Mutational analysis of a minibinder against a spore coat protein

The target is a spore coat protein from a Thermoanaerobacterales bacterium.

Target sequence: MNLNDRDIAYMMLNQHKHEAATLTNFILECSNEQLRMDAQNALEEVFSHQKQIFDIMNQRGWYQIQPADQQQLSKAQQSISTIEQNMMQM

Starting minibinder: MESLAEFMKRKAEELEEVVEEGGDADDIEEVVEEALDELEESGLASADVYIFFSIPFDYLVDLARYSEDSEILKEQLKSSIKYFKENFS

Folding the sequences together gives this model.
Amino acid sequence: MNLNDRDIAYMMLNQHKHEAATLTNFILECSNEQLRMDAQNALEEVFSHQKQIFDIMNQRGWYQIQPADQQQLSKAQQSISTIEQNMMQM
Amino acid sequence: MESLAEFMKRKAEELEEVVEEGGDADDIEEVVEEALDELEESGLASADVYIFFSIPFDYLVDLARYSEDSEILKEQLKSSIKYFKENFS
């Protein structure tokens, strides 16, 4: 597997997106106050780490849409176009 | 000669083993510190790449400390290590 620096940065951004999603679900279901606080502290670290990686990518000019994100964007653009076309036919 | 991807997969497997064997946060920290020292000495990673890996590794240590005595956060730790490893499979 040949990975360039931008590929690795994107992989680690996705790692942190995964961490944020799972921690959020945990926090919303957690009744133990100390455990909830610990999970919230972990989530704040995830936000801080995501920003640090993102800021490095911006400094390097490495802002690239992931293939999955590009597919999601394309689907959304197509859905919007379909809605607009249907409205014009009324 | 070990590639960066092979190195990271091997370290993720070491972390999985520590957790499965009942290791605590200090055990996780020891593996992480060794991995980062080895990565730096190896020349496999640019300075940026070193930072990109140090961040999730340091997070795993913090998560391990938050998860002491919490089975739910321990499951989060296992999931995080597995997800990390899958990047390199």
């Amino acid at each position: 597997m040949n990975l360039n620096d931008r590929d690795i940065a994107y992989m680690m951004l996705n790692q942190h997106k995964h961490e944020a999603a799972t921690l959020t679900n945990f926090i919303l279901e957690c009744s133990n106050e100390q455990l909830r606080m610990d999970a919230q502290n972990a989530l704040e670290e995830v936000f801080s780490h995501q920003k640090q990686i993102f800021d490095i990518m911006n400094q390097r000019g490495w802002y690239q849409i992931q293939p999955a994100d590009q597919q999601q964007l394309s689907k959304a653009q197509q859905s919007i176009s379909t809605i607009e076309q249907n409205m014009m036919q009324m | 000669m070990e590639s960066l991807a092979e190195f990271m997969k091997r370290k993720a497997e070491e972390l999985e083993e520590v957790v499965e064997e009942g290791g605590d946060a200090d055990d996780i920290e020891e593996v992480v510190e060794e991995a980062l020292d080895e990565l730096e000495e190896s020349g496999l990673a640019s300075a940026d790449v070193y930072i990109f890996f140090s961040i999730p590794f340091d997070y795993l240590v913090d998560l391990a400390r938050y998860s002491e005595d919490s089975e739910i956060l321990k499951e989060q730790l296992k999931s995080s290590i597995k997800y990390f490893k899958e990047n390199f499979s």

All structures and effects described here are computed predictions, not experimental measurements.

The first variant has lysine in place of the binder's Ile51, in helix 3, and ranks about level with the starting design. Isoleucine only grazes the target's Ile56, whereas lysine rests against it. The position appears peripheral enough to tolerate a charge, and the starting design remains the incumbent.

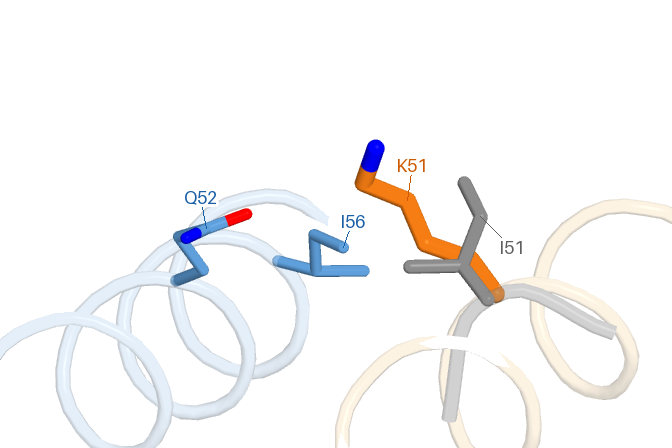
Lysine in place of Ile51 near target Gln52 and Ile56, with the old side chain gray, the new one orange and target residues blue. Only one of the repeated predictions is pictured each time, with dashes for its possible hydrogen bonds; the description keeps to bonds found in a majority of the models.

A variant combining valine in place of Leu4, methionine in place of Phe52 and histidine in place of Phe84 ranks lower. In the incumbent, Leu4 of helix 1 hardly reaches target Ile8, Phe52 of helix 3 lies among target Ile8, Ala9, Ile53, Ile56 and Trp62, and Phe84 of helix 4 meets target Met12 and Gln15. The variant yields no reliable model of the complex, so its contacts cannot be read and no single mutation can be blamed.

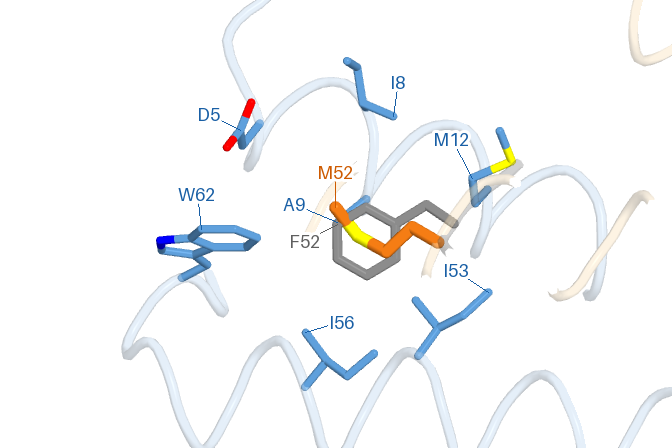
Methionine in place of Phe52, with target residues including Ile8, Ala9, Ile53, Ile56 and Trp62.

With arginine in place of Ser89, at the binder's C-terminus, predicted affinity is essentially unchanged. Either residue merely brushes the target's Met1, leaving the added charge with no evident partner. The incumbent stays.

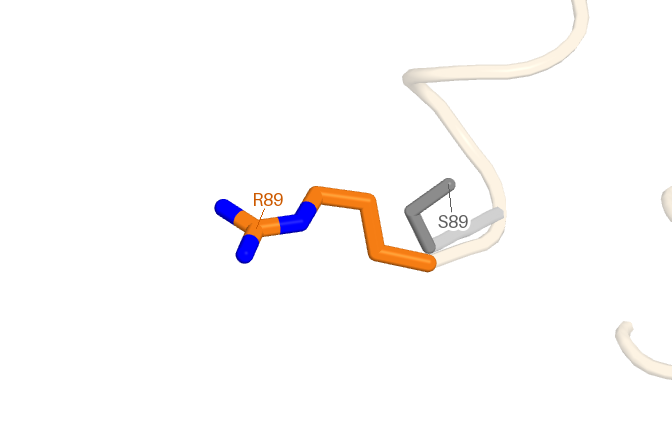
Arginine in place of Ser89, with no target residue close enough to be drawn.

Leucine in place of Phe53, leucine in place of Ile72 and histidine in place of Tyr83 together give a variant that ranks higher. In helix 3, Leu53 preserves the nonpolar contact with target Ile8 and Met12. In helix 4, Leu72 keeps target Phe26 and also reaches Leu35, while His83 retains target Gln15 and His18 and adds a hydrogen bond to Gln15. Any of these could contribute, and all three mutations pass into the new incumbent.

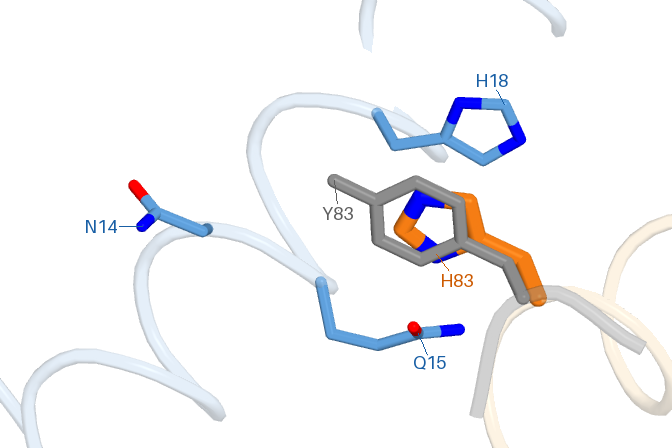
Histidine in place of Tyr83, with target Asn14, Gln15 and His18.

Predicted affinity decreases with tyrosine in place of Asn87, in the binder's helix 4. Asparagine touches target Met11 and Met12 and hydrogen-bonds to Gln15. Tyrosine extends to Asn14 and bonds to the backbone of Met11 and Gln15, but the binder's Phe84 loses its packing against Gln15. The ring may disturb its neighbors in this design, and Asn87 is kept.

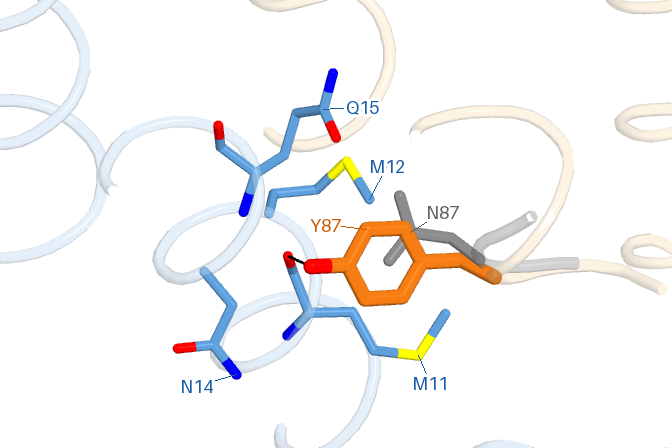
Tyrosine in place of Asn87, with target Met11, Met12, Asn14 and Gln15.

The variant with isoleucine in place of the binder's His83 is expected to be a weaker binder than the incumbent. Isoleucine still lies against target Gln15 and His18, but its side chain cannot hydrogen-bond. The bond from position 83 to Gln15 disappears, as does a backbone bond between binder Phe84 and Gln15. This polar patch seems to reward a polar partner, and histidine is retained.

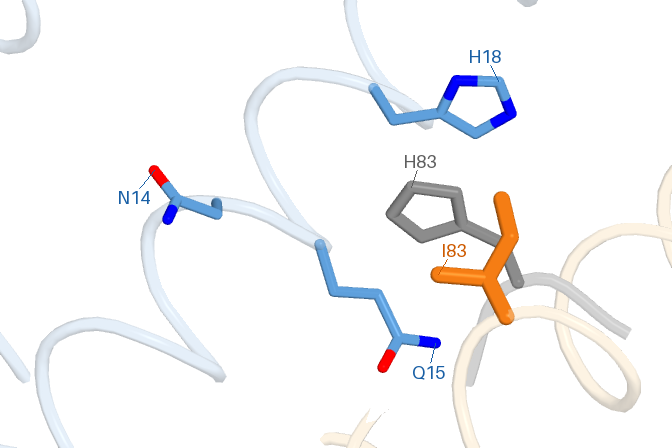
Isoleucine in place of His83, with target Asn14, Gln15 and His18.

Tyrosine in place of Gln76, in the binder's helix 4, ranks worse. Glutamine hydrogen-bonds to target Glu19 and Thr22 and touches Leu23, whereas tyrosine leans on Thr22 and Phe26 without either bond. Binder Ser80 and Phe84 also lose backbone bonds with target Gln15. A bulky ring probably suits this site less well than an amide, and the incumbent stands.

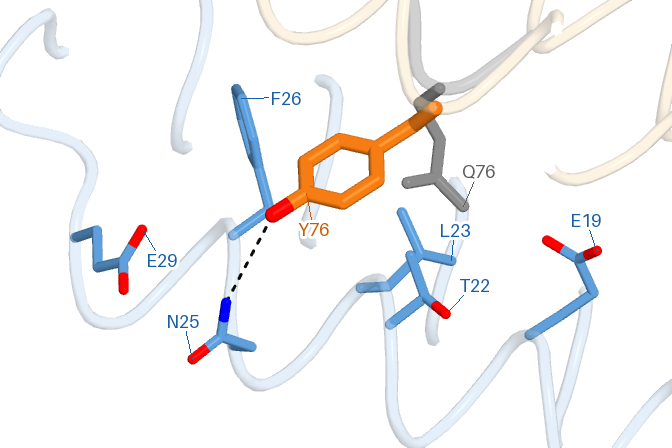
Tyrosine in place of Gln76, with target residues including Glu19, Thr22, Leu23 and Phe26.

With phenylalanine in place of Ile55, in the binder's helix 3, predicted affinity increases greatly. The ring keeps isoleucine's contacts with target His49, Gln52 and Ile53 and also reaches His16. Contacts further along the helix shift, with binder Tyr59 trading target Ala42 for Leu23. A broad, flat side chain plausibly fills the space by the target's histidines more completely. This variant becomes the incumbent.

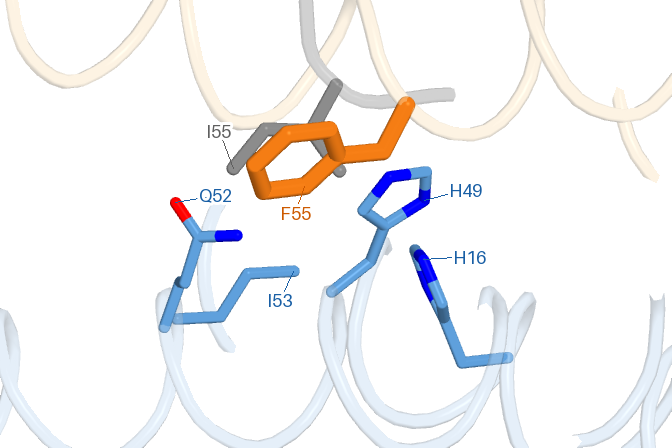
Phenylalanine in place of Ile55, with target His16, His49, Gln52 and Ile53.

Histidine in place of Phe55, tryptophan in place of Tyr66 and asparagine in place of Gln76 leave the ranking about where it was. The binder's His55 stays against target His16, His49 and Gln52, gaining a hydrogen bond to Gln52 but losing Ile53. Trp66, in helix 3, exchanges target Asp38 for Leu35 and Ala42. Asn76 keeps a bond to the backbone of target Thr22 but gives up packing against Thr22 and Phe26. Gains and losses may cancel, and none of the mutations is carried forward.

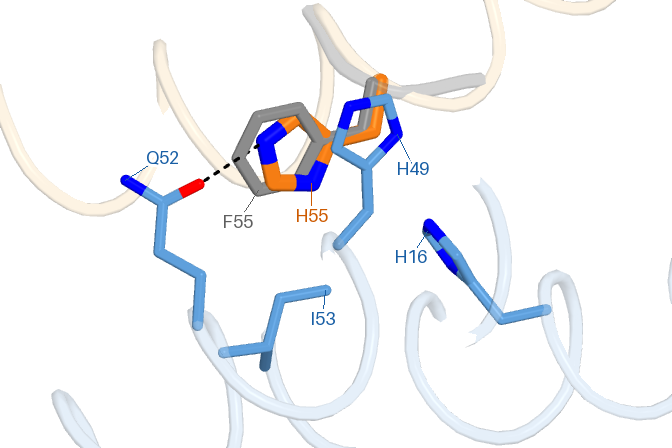
Histidine in place of Phe55, with target His16, His49, Gln52 and Ile53.

Asparagine in place of the binder's Phe52 ranks lower than the incumbent. Phenylalanine occupies a hydrophobic site formed by target Ala9, Met12, Ile53, Ile56 and Trp62, of which asparagine touches only Ala9 and Ile53. An amide here probably sheds water without finding hydrogen bonds to replace it. The mutation is discarded.

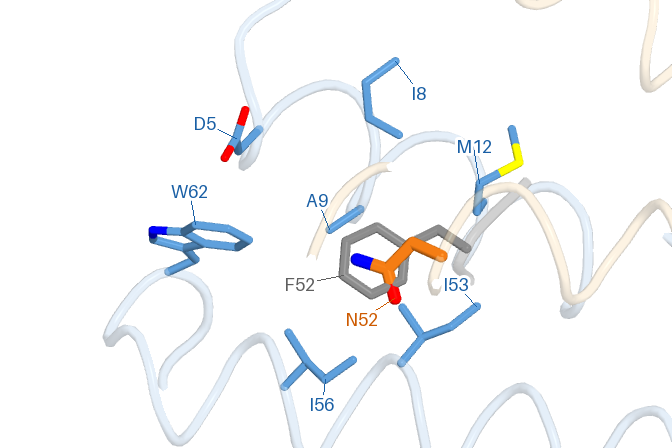
Asparagine in place of Phe52, with target residues including Ala9, Met12, Ile53, Ile56 and Trp62.

Serine in place of Leu73, in the binder's helix 4, makes no appreciable difference to predicted affinity. Leucine lies against target Phe26 and Leu35, while serine makes no lasting contact. Binder Tyr66 gains contact with target Ala42 and a bond to the backbone of Asp38, which may compensate, or this end of the interface may simply contribute little. Leu73 remains in the incumbent.

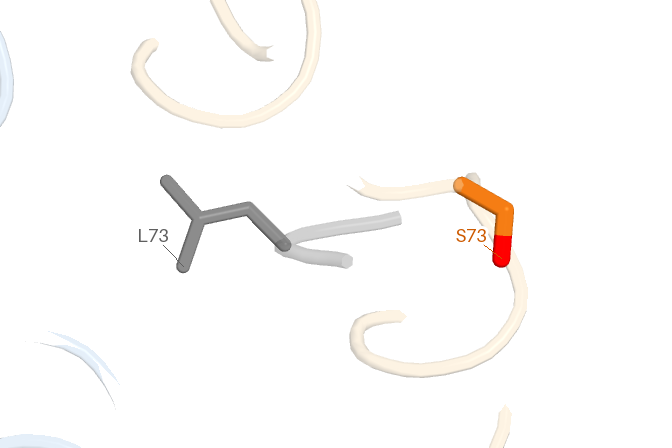
Serine in place of Leu73, with the old binder laid onto the new pose and no target residue close enough to be drawn.

A variant with aspartate in place of the binder's Phe52 is expected to be a much weaker binder. Of the target residues around the ring, only Ala9 remains in contact, and Met12, Ile53, Ile56 and Trp62 are lost. Burying a carboxylate among nonpolar groups is costlier than burying an amide, which may explain the steeper fall than with asparagine. The incumbent is unchanged.

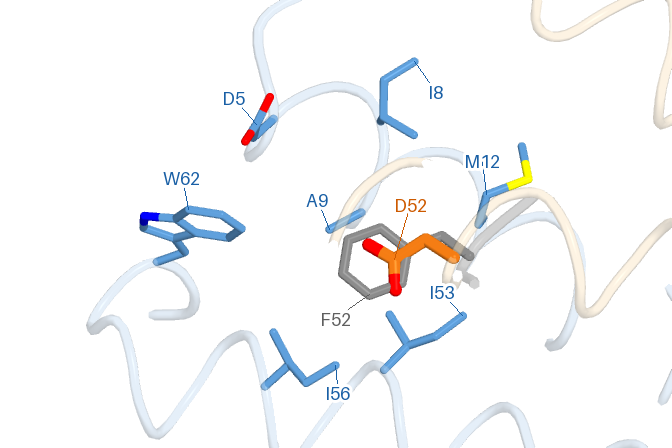
Aspartate in place of Phe52, with target residues including Ala9, Met12, Ile53, Ile56 and Trp62.

Combining tyrosine in place of Phe55, leucine in place of Phe84 and glutamine in place of Phe88 produces a variant that ranks worse. The binder's Tyr55 keeps the ring's partners and adds a hydrogen bond to target Gln52. In helix 4, Leu84 still meets target Met12 and Gln15, and Gln88 still meets Met11, although neighboring Asn87 loses Met12 and its bond to Gln15. Poorer coverage of the target's methionines is possible, but the contacts identify no single cause. The set is dropped.

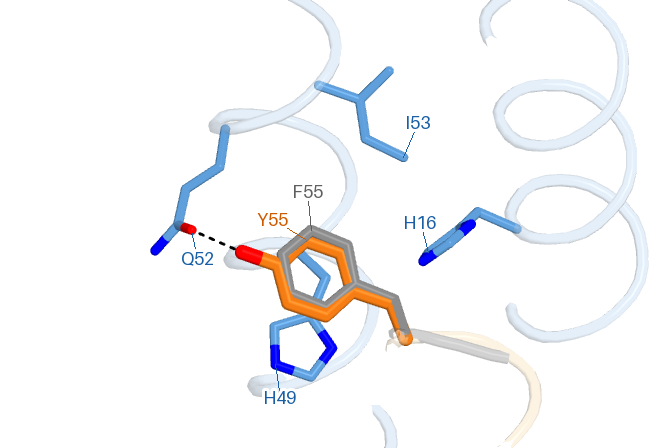
Tyrosine in place of Phe55, with target His16, His49, Gln52 and Ile53.

Predicted affinity decreases sharply with aspartate in place of the binder's Phe55. The short side chain touches only target His49, giving up His16, Gln52 and Ile53. Although histidines can pair with acids, this site appears to need the surface of a larger, uncharged residue. Phe55 is kept.

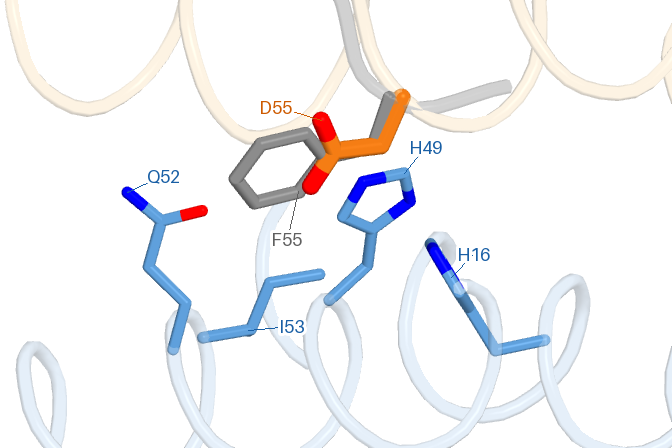
Aspartate in place of Phe55, with target His16, His49, Gln52 and Ile53.

Valine in place of the binder's Phe52 ranks higher. It loses target Trp62 but keeps Ala9, Met12, Ile53 and Ile56. Binder Leu4 and Ala5 now reach target Ile8 and Met1, respectively, while Phe55 loses His16. Valine is close to asparagine and aspartate in size, so their poorer showing probably reflects polarity more than lost bulk, and a compact nonpolar group may let the helices settle more comfortably. This variant becomes the incumbent.

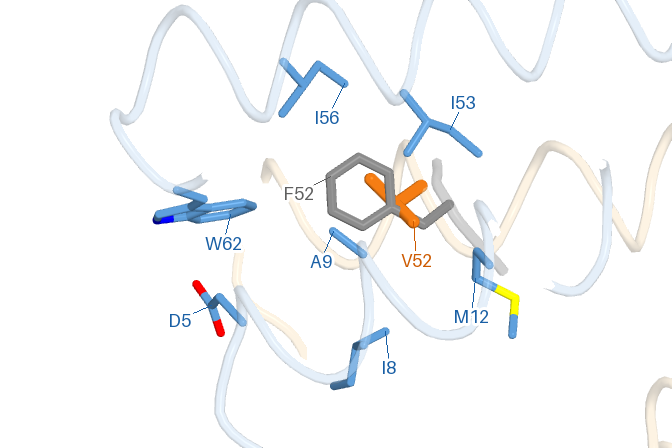
Valine in place of Phe52, with target residues including Ala9, Met12, Ile53, Ile56 and Trp62.

Tyrosine in place of the binder's Asn87, now alongside Val52 and Phe55, ranks about the same as the incumbent. It again keeps target Met11 and Met12, adds Asn14 and bonds to the backbone of Gln15, while binder His83 loses its bond to Gln15. The earlier penalty thus seems to depend on the surrounding design, though the extra contact brings no gain in either setting. Asn87 stays.

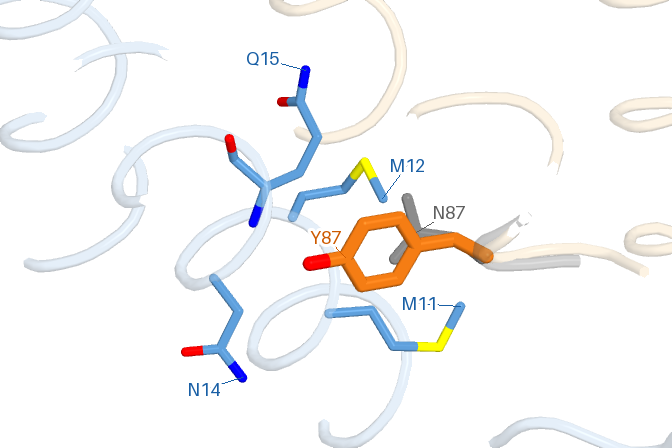
Tyrosine in place of Asn87, with target Met11, Met12, Asn14 and Gln15.

With tyrosine in place of the binder's Ser89, predicted affinity holds steady. Like serine and arginine, tyrosine scarcely reaches target Met1, suggesting that the terminus lies outside the useful interface. The mutation is not adopted.

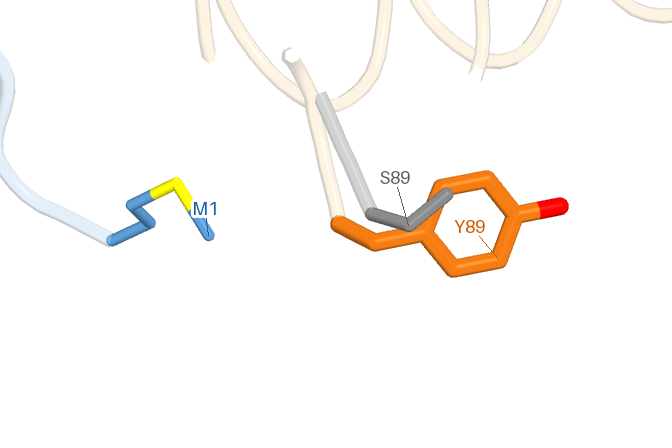
Tyrosine in place of Ser89, with target Met1.

The best design overall carries valine in place of Phe52, leucine in place of Phe53, phenylalanine in place of Ile55, leucine in place of Ile72 and histidine in place of Tyr83. It ranks far better than the starting design, and its interface is predicted with confidence.

Final minibinder: MESLAEFMKRKAEELEEVVEEGGDADDIEEVVEEALDELEESGLASADVYIVLSFPFDYLVDLARYSEDSELLKEQLKSSIKHFKENFS

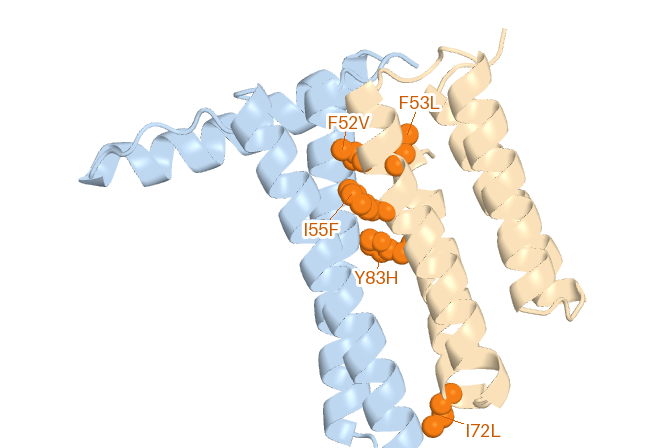
The final complex, with the target pale blue, the binder pale orange and side chains that differ from the start as orange spheres.

Against this target, the predictions favor a nonpolar core on the binder's helix 3. Position 52 does best with compact, hydrophobic valine against target Ala9, Met12, Ile53 and Ile56, with Leu53 beside it covering target Ile8 and Met12. Position 55 favors an aromatic ring against target His49, Gln52 and Ile53, with phenylalanine the only ring tested in isolation. Aspartate at either 52 or 55, and asparagine at 52, are to be avoided.

On helix 4, the predictions favor hydrogen-bonding side chains: an amide at 76 near target Thr22, and histidine at 83 and asparagine at 87 facing target Gln15. Tyrosine at 76 and isoleucine at 83 are disfavored, and tyrosine at 87 is neutral at best. Binder Phe84 and Phe88 cover the target's Met11 and Met12 and seem worth keeping, although they were changed only in combinations. Positions 51, 73 and 89 tolerate the mutations tried, so the modelled gains lie chiefly in matching shape and polarity at the center of the interface.